# Changing a nanobody's interface with a Rhodopseudomonas ABM domain

The surface that this nanobody covered on its target, an ABM domain-containing protein from Rhodopseudomonas, spanned several helices and the neighboring strands and loops. It mixed aromatic and aliphatic side chains with polar and charged ones.

Target sequence: METDQARAIHLKLRCRGPDGQDLIDYLREAAPFYQELPGVTIRLLRNVERPGEFVEIVEYATREAFDADQIRIAEDQQMLKLLGRWRALLTDPPVVEHYEDISTSIG

Starting nanobody (VHH) sequence: QVQLVETGGGLVQAGGSLRLSCAASGRTFSISAVAWFRQAPGTEREFVALIVLERVPKYADSVKGRFVISRDNDKNMAYLQMNSLKSEDTAIYYCGAAPYYIGGGDEYGKDVNYWGQGTQVTVSS

This is the structural model for those sequences.
């Protein structure tokens, strides 16, 4: 059974160094690569009360986009290299939350 | 939300084979990765194998070439074929599932959202 429901992944991040500038710089470089897959959009939110803490949001417009990115995360050599750099910017493993986008349920 | 049940454990002679099964029920459409972990007495739970979707298997170095993970999403099943078994493979084997594969070593237990209760594998010499 195929579902086409939009999804979002929230990655709650704690960054090394002051204010998390290295993460911002990383995503300026990496987000264009991430978004080369159709239907993948990156958002970045910074916690205003705890600088250096972020939520990276990966939005998938379709199940096809989600699946393609899951395969890329698992085996694409450039993605593996980028993810290694990304992990090195963090003091802790990210906290991962998975959401369905149910905005159509509210109009 | 997702329930996982392992079967297929048992006693087997060194050099033998065993196939573990993991049956998933509930909201299974959301699962991206299925994994097998194992734990021997006095040790931490260790990664054995995972598969992303039905497509990309990954293995711990200690089992590469001997174990094969597979998955049949139509049946909500995952399998671990264990060949050339050794005494050090003796452990409780757990099936785990995650709705999102994040990549890298840290997801190998902390990012598993659902766990089965485990099935014992004992390899005798």
């Amino acid at each position: 059974m195929e579902t086409d429901q939009a999804r979002a992944i929230h990655l709650k991040l704690r960054c090394r160094g002051p204010d998390g500038q290295d993460l911002i710089d990383y995503l300026r470089e990496a987000a264009p690569f991430y978004q080369e897959l159709p239907g993948v959009t990156i958002r970045l939110l910074r916690n205003v009360e705890r600088p250096g803490e972020f939520v990276e949001i990966v939005e998938y417009a379709t199940r096809e986009a989600f699946d393609a990115d899951q395969i890329r995360i698992a085996e694409d050599q450039q993605m593996l290299k980028l993810l290694g750099r990304w992990r090195a910017l963090l003091t802790d493993p990210p906290v991962v939350e998975h959401y369905e986008d149910i905005s159509t349920s509210i109009g | 939300q997702v329930q996982l049940v392992e079967t297929g454990g048992g006693l087997v002679q060194a050099g033998g084979s065993l196939r573990l099964s993991c049956a998933a029920s509930g909201r299974t459409f959301s699962i991206s990765a299925v994994a097998w972990f194992r734990q021997a007495p006095g040790t931490e739970r260790e990664f054995v194998a995972l598969i992303v979707l039905e497509r990309v298997p990954k293995y711990a170095d200690s089992v590469k070439g001997r174990f094969v993970i597979s998955r049949d999403n139509d049946k909500n099943m995952a399998y671990l074929q264990m060949n050339s078994l050794k005494s050090e493979d003796t452990a409780i084997y757990y099936c785990g599932a995650a709705p999102y594969y994040i990549g890298g070593g840290d997801e190998y237990g902390k990012d598993v959202n659902y766990w089965g209760q485990g099935t014992q594998v004992t390899v005798s010499s």

All structures and binding effects here were computed, and experiments might show something different. Residues are numbered sequentially along each chain, without an antibody numbering scheme. Each trial changed the binder residues named in its heading, starting from the best design up to that point, called the parent.

## Trial 1: D106E

The binder's D106, in the CDR3 loop, had no lasting contact with the target. Carrying D106E, the nanobody was predicted to bind about as well as the parent. E106 also stayed unengaged, so the longer acidic side chain probably had nothing to act on. The change was not kept.

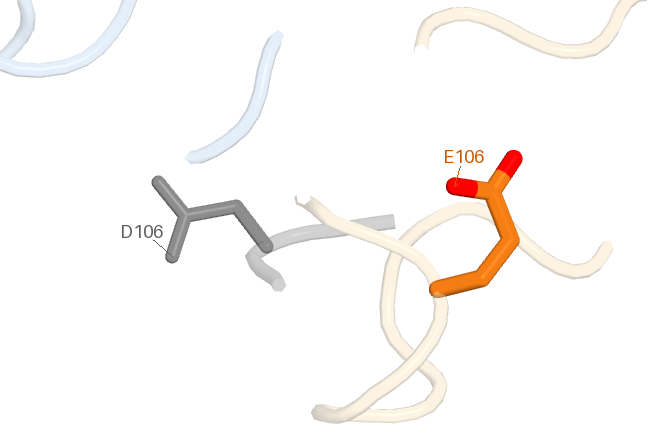
D106E, with the old binder laid onto the new pose, the old side chain gray and the new one orange; target residues, blue elsewhere, were too distant to draw. Each close-up shows one of several predicted models, with close polar atoms joined by dashes; a bond that most other predictions lack is treated as absent in the text.

## Trial 2: S32Y and V52I

S32 in CDR1 lay against the target's F66 and Q70 and hydrogen-bonded to Q70, while V52 in CDR2 rested on Q70 and A74. In the prediction, S32Y with V52I seemed to hurt binding badly, and the parent stayed.

I52 preserved the valine's contacts, but Y32 made no steady ones, and the binder's F29 lost its backbone hydrogen bond to target R63. New bonds from P99 to target H98 and from D111 to target R87 did not compensate. Tyrosine may have been too large for the serine's place, although the two changes were not separated.

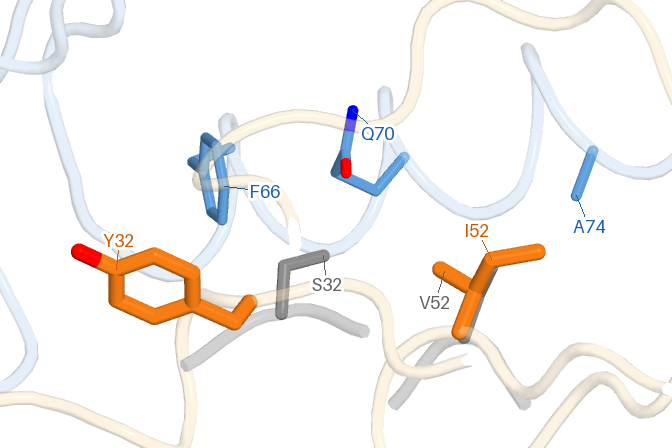
S32Y and V52I beside the target's F66, Q70 and A74.

## Trial 3: Y100D

Y100 in CDR3 nestled among the target's I9, Y60, F66, Q70 and V96 and formed a hydrogen bond with Y60. With Y100D, predicted binding weakened sharply, and the change was discarded. The variant could not be placed reliably on the target. The likely cause was the exchange of a large ring for a small charged group, which is costly to strip of water in a mostly hydrophobic pocket.

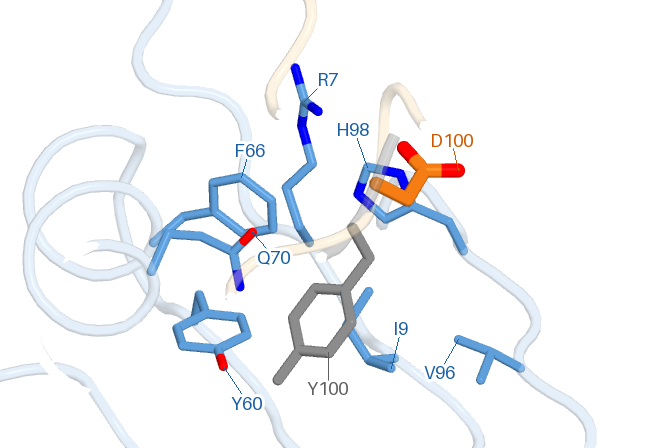
Y100D laid onto the parent's pose, with the target's R7, I9, Y60, F66, Q70, V96 and H98.

## Trial 4: F29L and D106L

F29 in CDR1 made a backbone hydrogen bond to the target's R63, whereas D106 had no regular partner. The F29L/D106L variant, set against the parent, was computed to be a roughly equivalent binder and was not adopted.

L29 only grazed target R7 and R63. The binder's I102 traded packing against P94 for packing against R87, and D111 formed a salt bridge with that same target arginine. These shifts may have been minor, or may have offset one another.

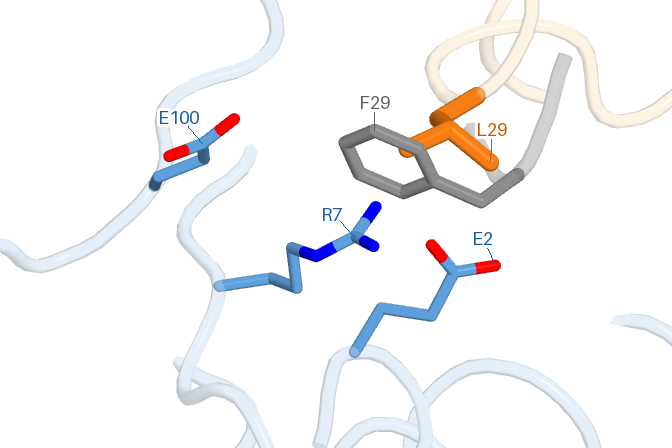
F29L near the target's E2, R7 and E100.

## Trial 5: V52Q and P99Q

V52 touched the target's Q70 and A74, and P99 in CDR3 leaned on H98 in a target strand. Replacing both with glutamine greatly worsened modelled binding, so the parent was retained. No dependable arrangement of the complex emerged. A longer, polar side chain may have fitted poorly at 52, and losing proline may have loosened CDR3, but their shares of the loss were unknown.

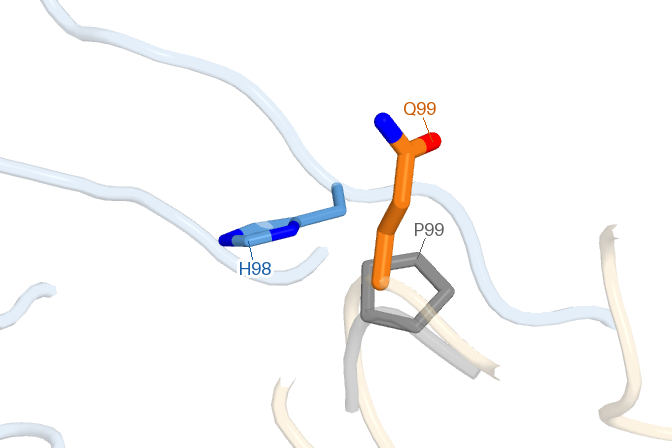
P99Q laid onto the parent's pose, beside the target's H98.

## Trial 6: S30N and V56N

S30 in CDR1 only brushed the target's R7 and H98, and V56 in CDR2 lay against A74 and E75. Carrying S30N and V56N, the binder was expected to differ little from the parent, which stayed in place.

N30 hydrogen-bonded to R7, and N56 kept the valine's packing while adding a hydrogen bond to E75. The binder's D111 bridged to target R87, while K58 lost its packing on target A74. Exposed hydrogen bonds replace bonds to water, which may explain why the new ones brought no clear gain.

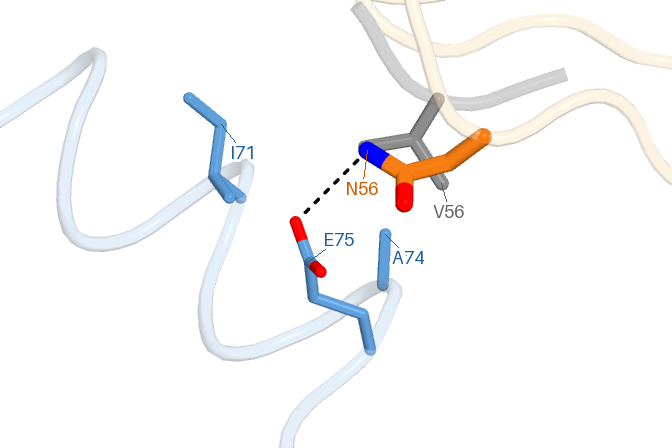
V56N with the target's I71, A74 and E75.

## Trial 7: V52N and K58L

Both CDR2 residues rested on the target's A74: V52 also touched Q70, and K58 hydrogen-bonded to the A74 backbone. Together, V52N and K58L appeared to do great harm to predicted binding and were dropped. The variant had no well-defined bound position. Leucine could not supply lysine's side-chain hydrogen bond, and asparagine made a nonpolar contact polar, so either change could have been responsible.

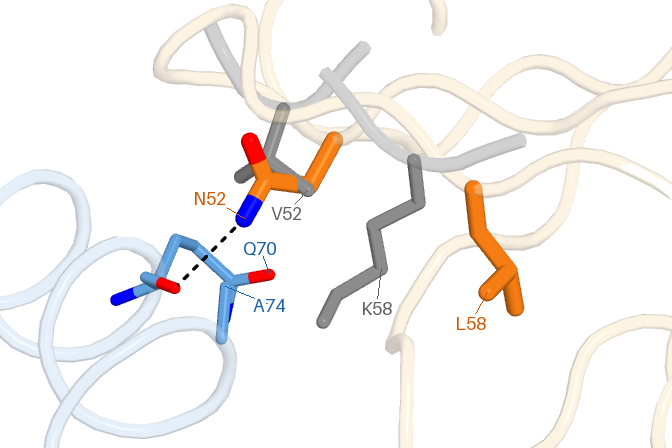
V52N and K58L with the target's Q70 and A74.

## Trial 8: L53W and Y100F

L53 in CDR2 sat against the target's helical residues D67 and I71, while Y100 occupied its pocket and bonded to target Y60. With L53W and Y100F, computed binding fell steeply, and neither change was kept.

W53 touched the same residues as leucine had. F100 still met I9, F66, Q70 and V96 but lost both the packing and the hydrogen bond with Y60. The missing hydroxyl was a plausible cause, though the bulk of tryptophan could also have contributed.

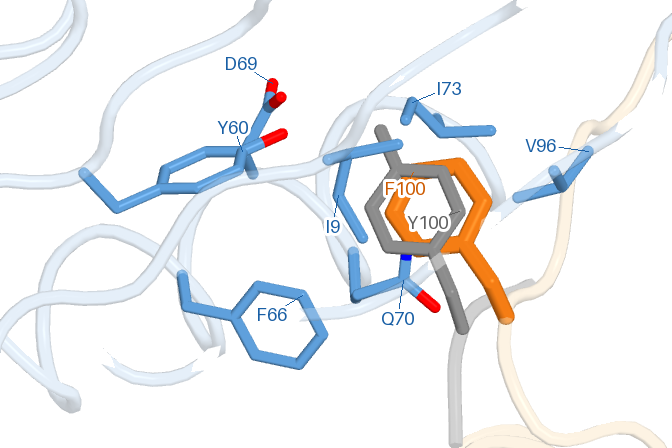
Y100F among the target's I9, Y60, F66, D69, Q70, I73 and V96.

## Trial 9: D106S

D106S removed the charge from a CDR3 residue that had no stable target contact. Against the parent, this variant was predicted to be a comparable binder, and it was set aside. S106 found no partner either, although target R87 gained contacts with the binder's I102 and D111. Position 106 seemed indifferent to chemistry, having tolerated acidic, hydrophobic and small polar replacements.

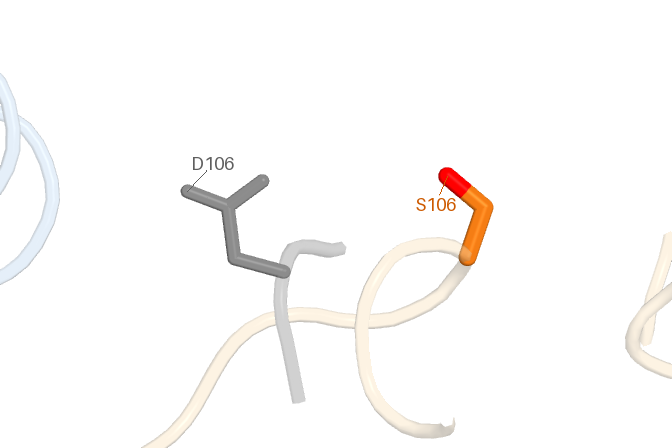
D106S, with the old binder laid onto the new pose and no target residue near enough to draw.

## Trial 10: S32K and K58E

S32 touched the target's F66 and bonded to Q70, and K58 bonded to the backbone of target A74. The combination of S32K and K58E made modelled binding much worse, leaving the parent in place.

The complex was too uncertain for contacts to be assigned. Lysine may have crowded the serine's site, as suspected for tyrosine, and a glutamate side chain could not donate a hydrogen bond to a backbone carbonyl. Neither explanation was tested alone.

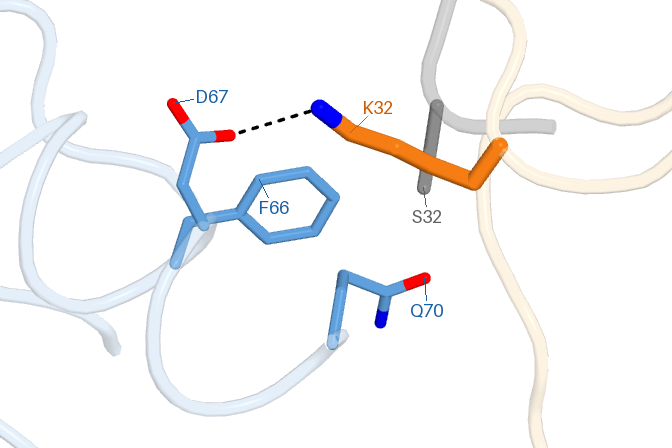
S32K beside the target's F66, D67 and Q70.

## Trial 11: Y101F

Y101 in CDR3 lay on the target's I73 and A74 and made a backbone hydrogen bond to Q70. Carrying Y101F, the nanobody was predicted to be a stronger binder, and it became the parent.

F101 kept all of these interactions, so the contacts did not explain the gain. One possibility was that a ring without a hydroxyl cost less to desolvate against this nonpolar part of the helix.

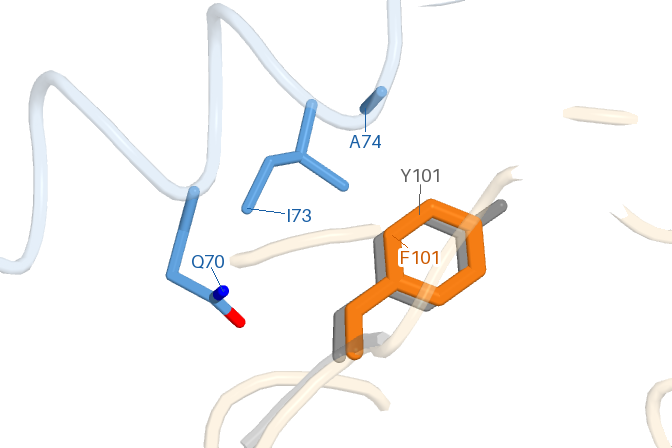
Y101F against the target's Q70, I73 and A74.

## Trial 12: S30D

S30 made only glancing contact with the target's R7 and H98. S30D seemed to matter little for computed binding, and the Y101F design remained the parent. D30 did form a salt bridge with R7. As with asparagine here, the new polar interaction may have done little more than repay the loss of bound water.

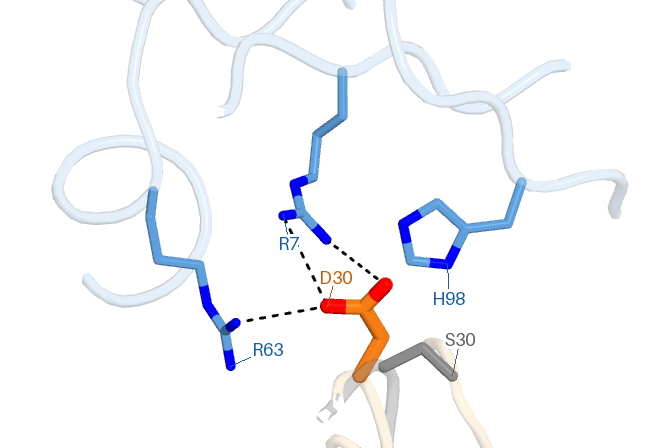
S30D with the target's R7, R63 and H98.

## Trial 13: V52K

V52 presented a compact, branched side chain to the target's Q70 and A74. With V52K, predicted binding weakened greatly, and the change was rejected. No trustworthy bound structure was obtained.

This single change showed that position 52 was sensitive in its own right. A snug site unsuited to polar or charged groups would also fit the losses in the pairs containing V52Q and V52N.

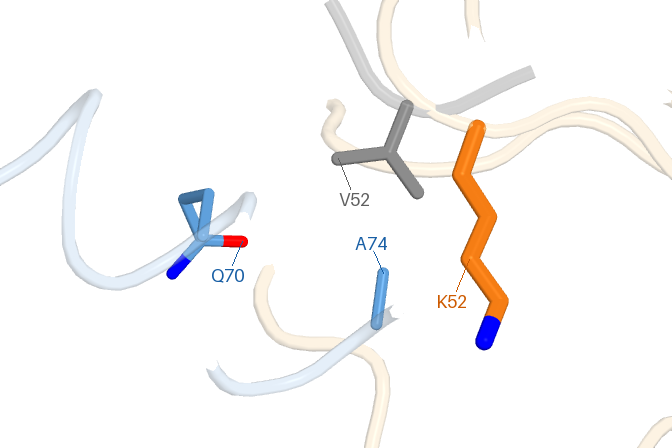
V52K beside the target's Q70 and A74.

## Trial 14: L53Y and V56L

In CDR2, L53 touched the target's D67 and I71, and V56 touched A74 and E75. The L53Y/V56L variant was modelled as a far weaker binder than the parent and was not kept.

Y53 hydrogen-bonded to D67 and lay on D67 and Q70, leaving I71. L56 met I71 and E75 but left A74, and the binder's V52 lost contact with Q70. The larger side chains, singly or together, may have disturbed the seating of CDR2 on the helix.

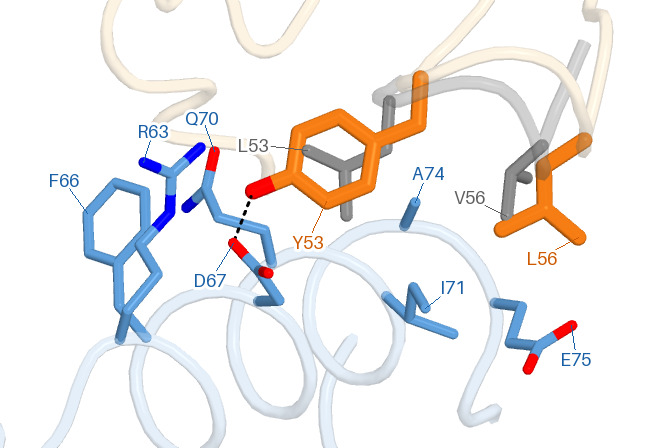
L53Y and V56L with the target's R63, F66, D67, Q70, I71, A74 and E75.

## Trial 15: Y100P

The ring of Y100 linked the target's strand residues I9, Y60 and V96 with helical F66 and Q70. Changing it to proline severely worsened expected binding, so tyrosine stayed.

P100 touched I9, V96 and H98 but no longer reached Y60, F66 or Q70. Elsewhere, V56 gained contact with target I71 and I102 lost target P94. Since a nonpolar replacement had now suffered like the charged one, the pocket probably needed filling as well as compatible chemistry.

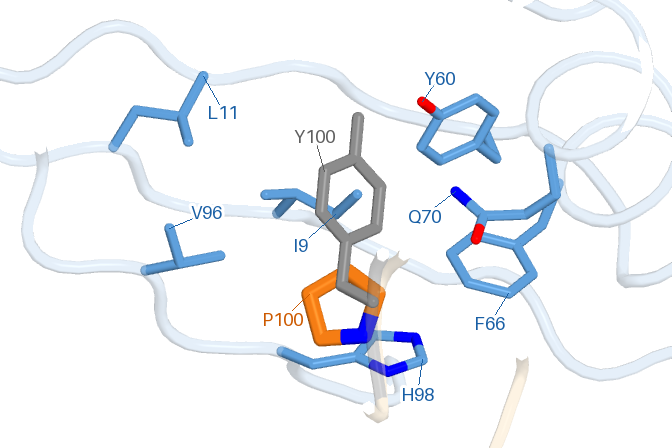
Y100P with the target's I9, L11, Y60, F66, Q70, V96 and H98.

## Trial 16: S30D and P99L

In this parent, S30 skimmed the target's R7 and H98, and P99 only lightly met F66 and H98. Carrying S30D and P99L, the binder was predicted to bind more strongly, and both changes joined Y101F in the new parent.

D30 formed its salt bridge with R7, L99 settled against H98, and the binder's F29 gained packing on target R63. Because S30D alone had been neutral in the same parent, P99L appeared to make the difference, by itself or together with D30. Leucine probably reached the histidine ring better than proline did.

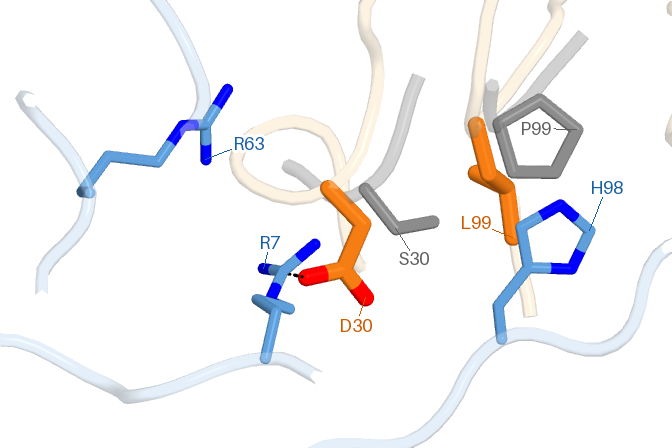
P99L and S30D with the target's R7, R63 and H98.

## Trial 17: F29S

F29 now lay against the target's R63 as well as making a backbone hydrogen bond to it. F29S seemed to have little effect on modelled binding and was not carried forward.

S29 kept the hydrogen bond but lost the packing, while I102 gained contact with target L11 and S32 lost target F66. A backbone bond needs no particular side chain, which may explain the tolerance.

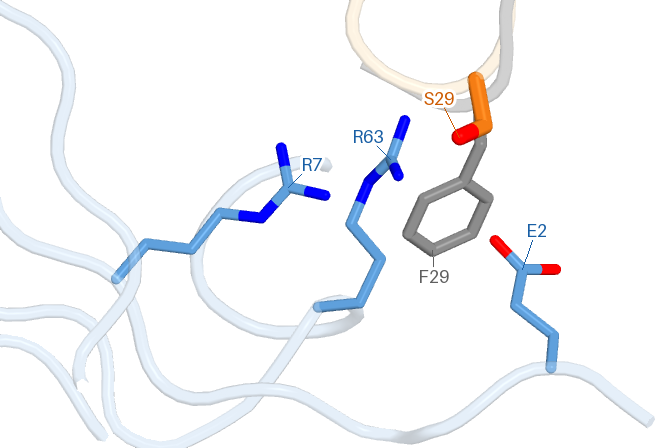
F29S near the target's E2, R7 and R63.

## Trial 18: F29W and I102L

F29 engaged the target's R63, while I102 in CDR3 rested on target W86 and made a backbone hydrogen bond to R87. With F29W and I102L, predicted binding improved, and both changes were kept.

W29 retained the backbone bond to R63 and packed against target E2, and L102 preserved the isoleucine's contacts. The binder's S32 and Y100 gained packing on target Q70 and I73, respectively. The broader indole or the different branching of leucine may have improved the fit, but neither was tested alone.

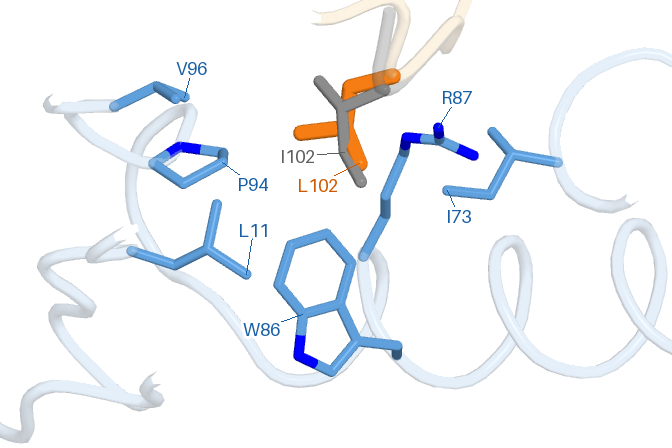
I102L among the target's L11, I73, W86, R87, P94 and V96.

## The design with F29W, S30D, P99L, Y101F and I102L

The best design carried these five changes. It was predicted to bind far better than the starting nanobody, and its interface was modelled with confidence.

Final sequence: QVQLVETGGGLVQAGGSLRLSCAASGRTWDISAVAWFRQAPGTEREFVALIVLERVPKYADSVKGRFVISRDNDKNMAYLQMNSLKSEDTAIYYCGAALYFLGGGDEYGKDVNYWGQGTQVTVSS

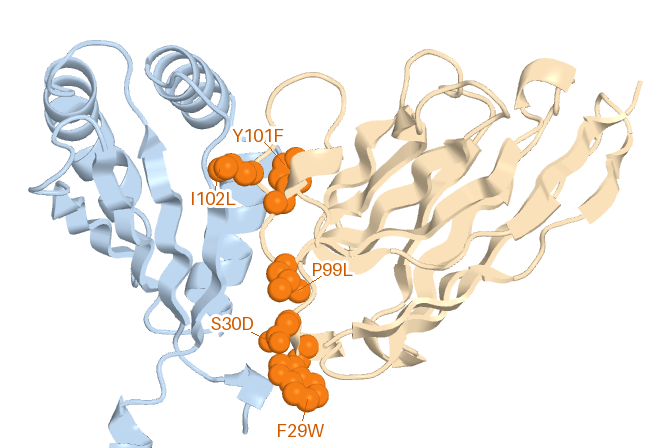
The whole final complex, with the target pale blue, the binder pale orange and the side chains that differ from the start as orange spheres.

## What the predictions favored against this target

The predictions favored a CDR3 anchored by tyrosine at 100, filling the pocket between the target's helix and strands and bonding to Y60. Around it they favored nonpolar side chains: L99 on target H98, F101 on I73 and A74, and an aliphatic residue at 102 on W86. The backbones of binder residues 102 and 103 held target R87.

Along the target surface from F66 to A74, the favored binder kept a small S32, a compact nonpolar V52, an aliphatic L53 and the hydrogen-bond donor K58. The evidence for 32, 53 and 58 came only from paired changes. Binder positions 29, 30 and 106 were more permissive, and added polar contacts at 30 and 56 brought no clear gain by themselves.

The predictions argued most directly against removing the ring at 100 or placing a long, charged side chain at 52. With less certainty, they also disfavored polar amides at 52, bulky residues at 32, aromatic rings at 53, and the loss of the lysine at 58 or the hydroxyl at 100.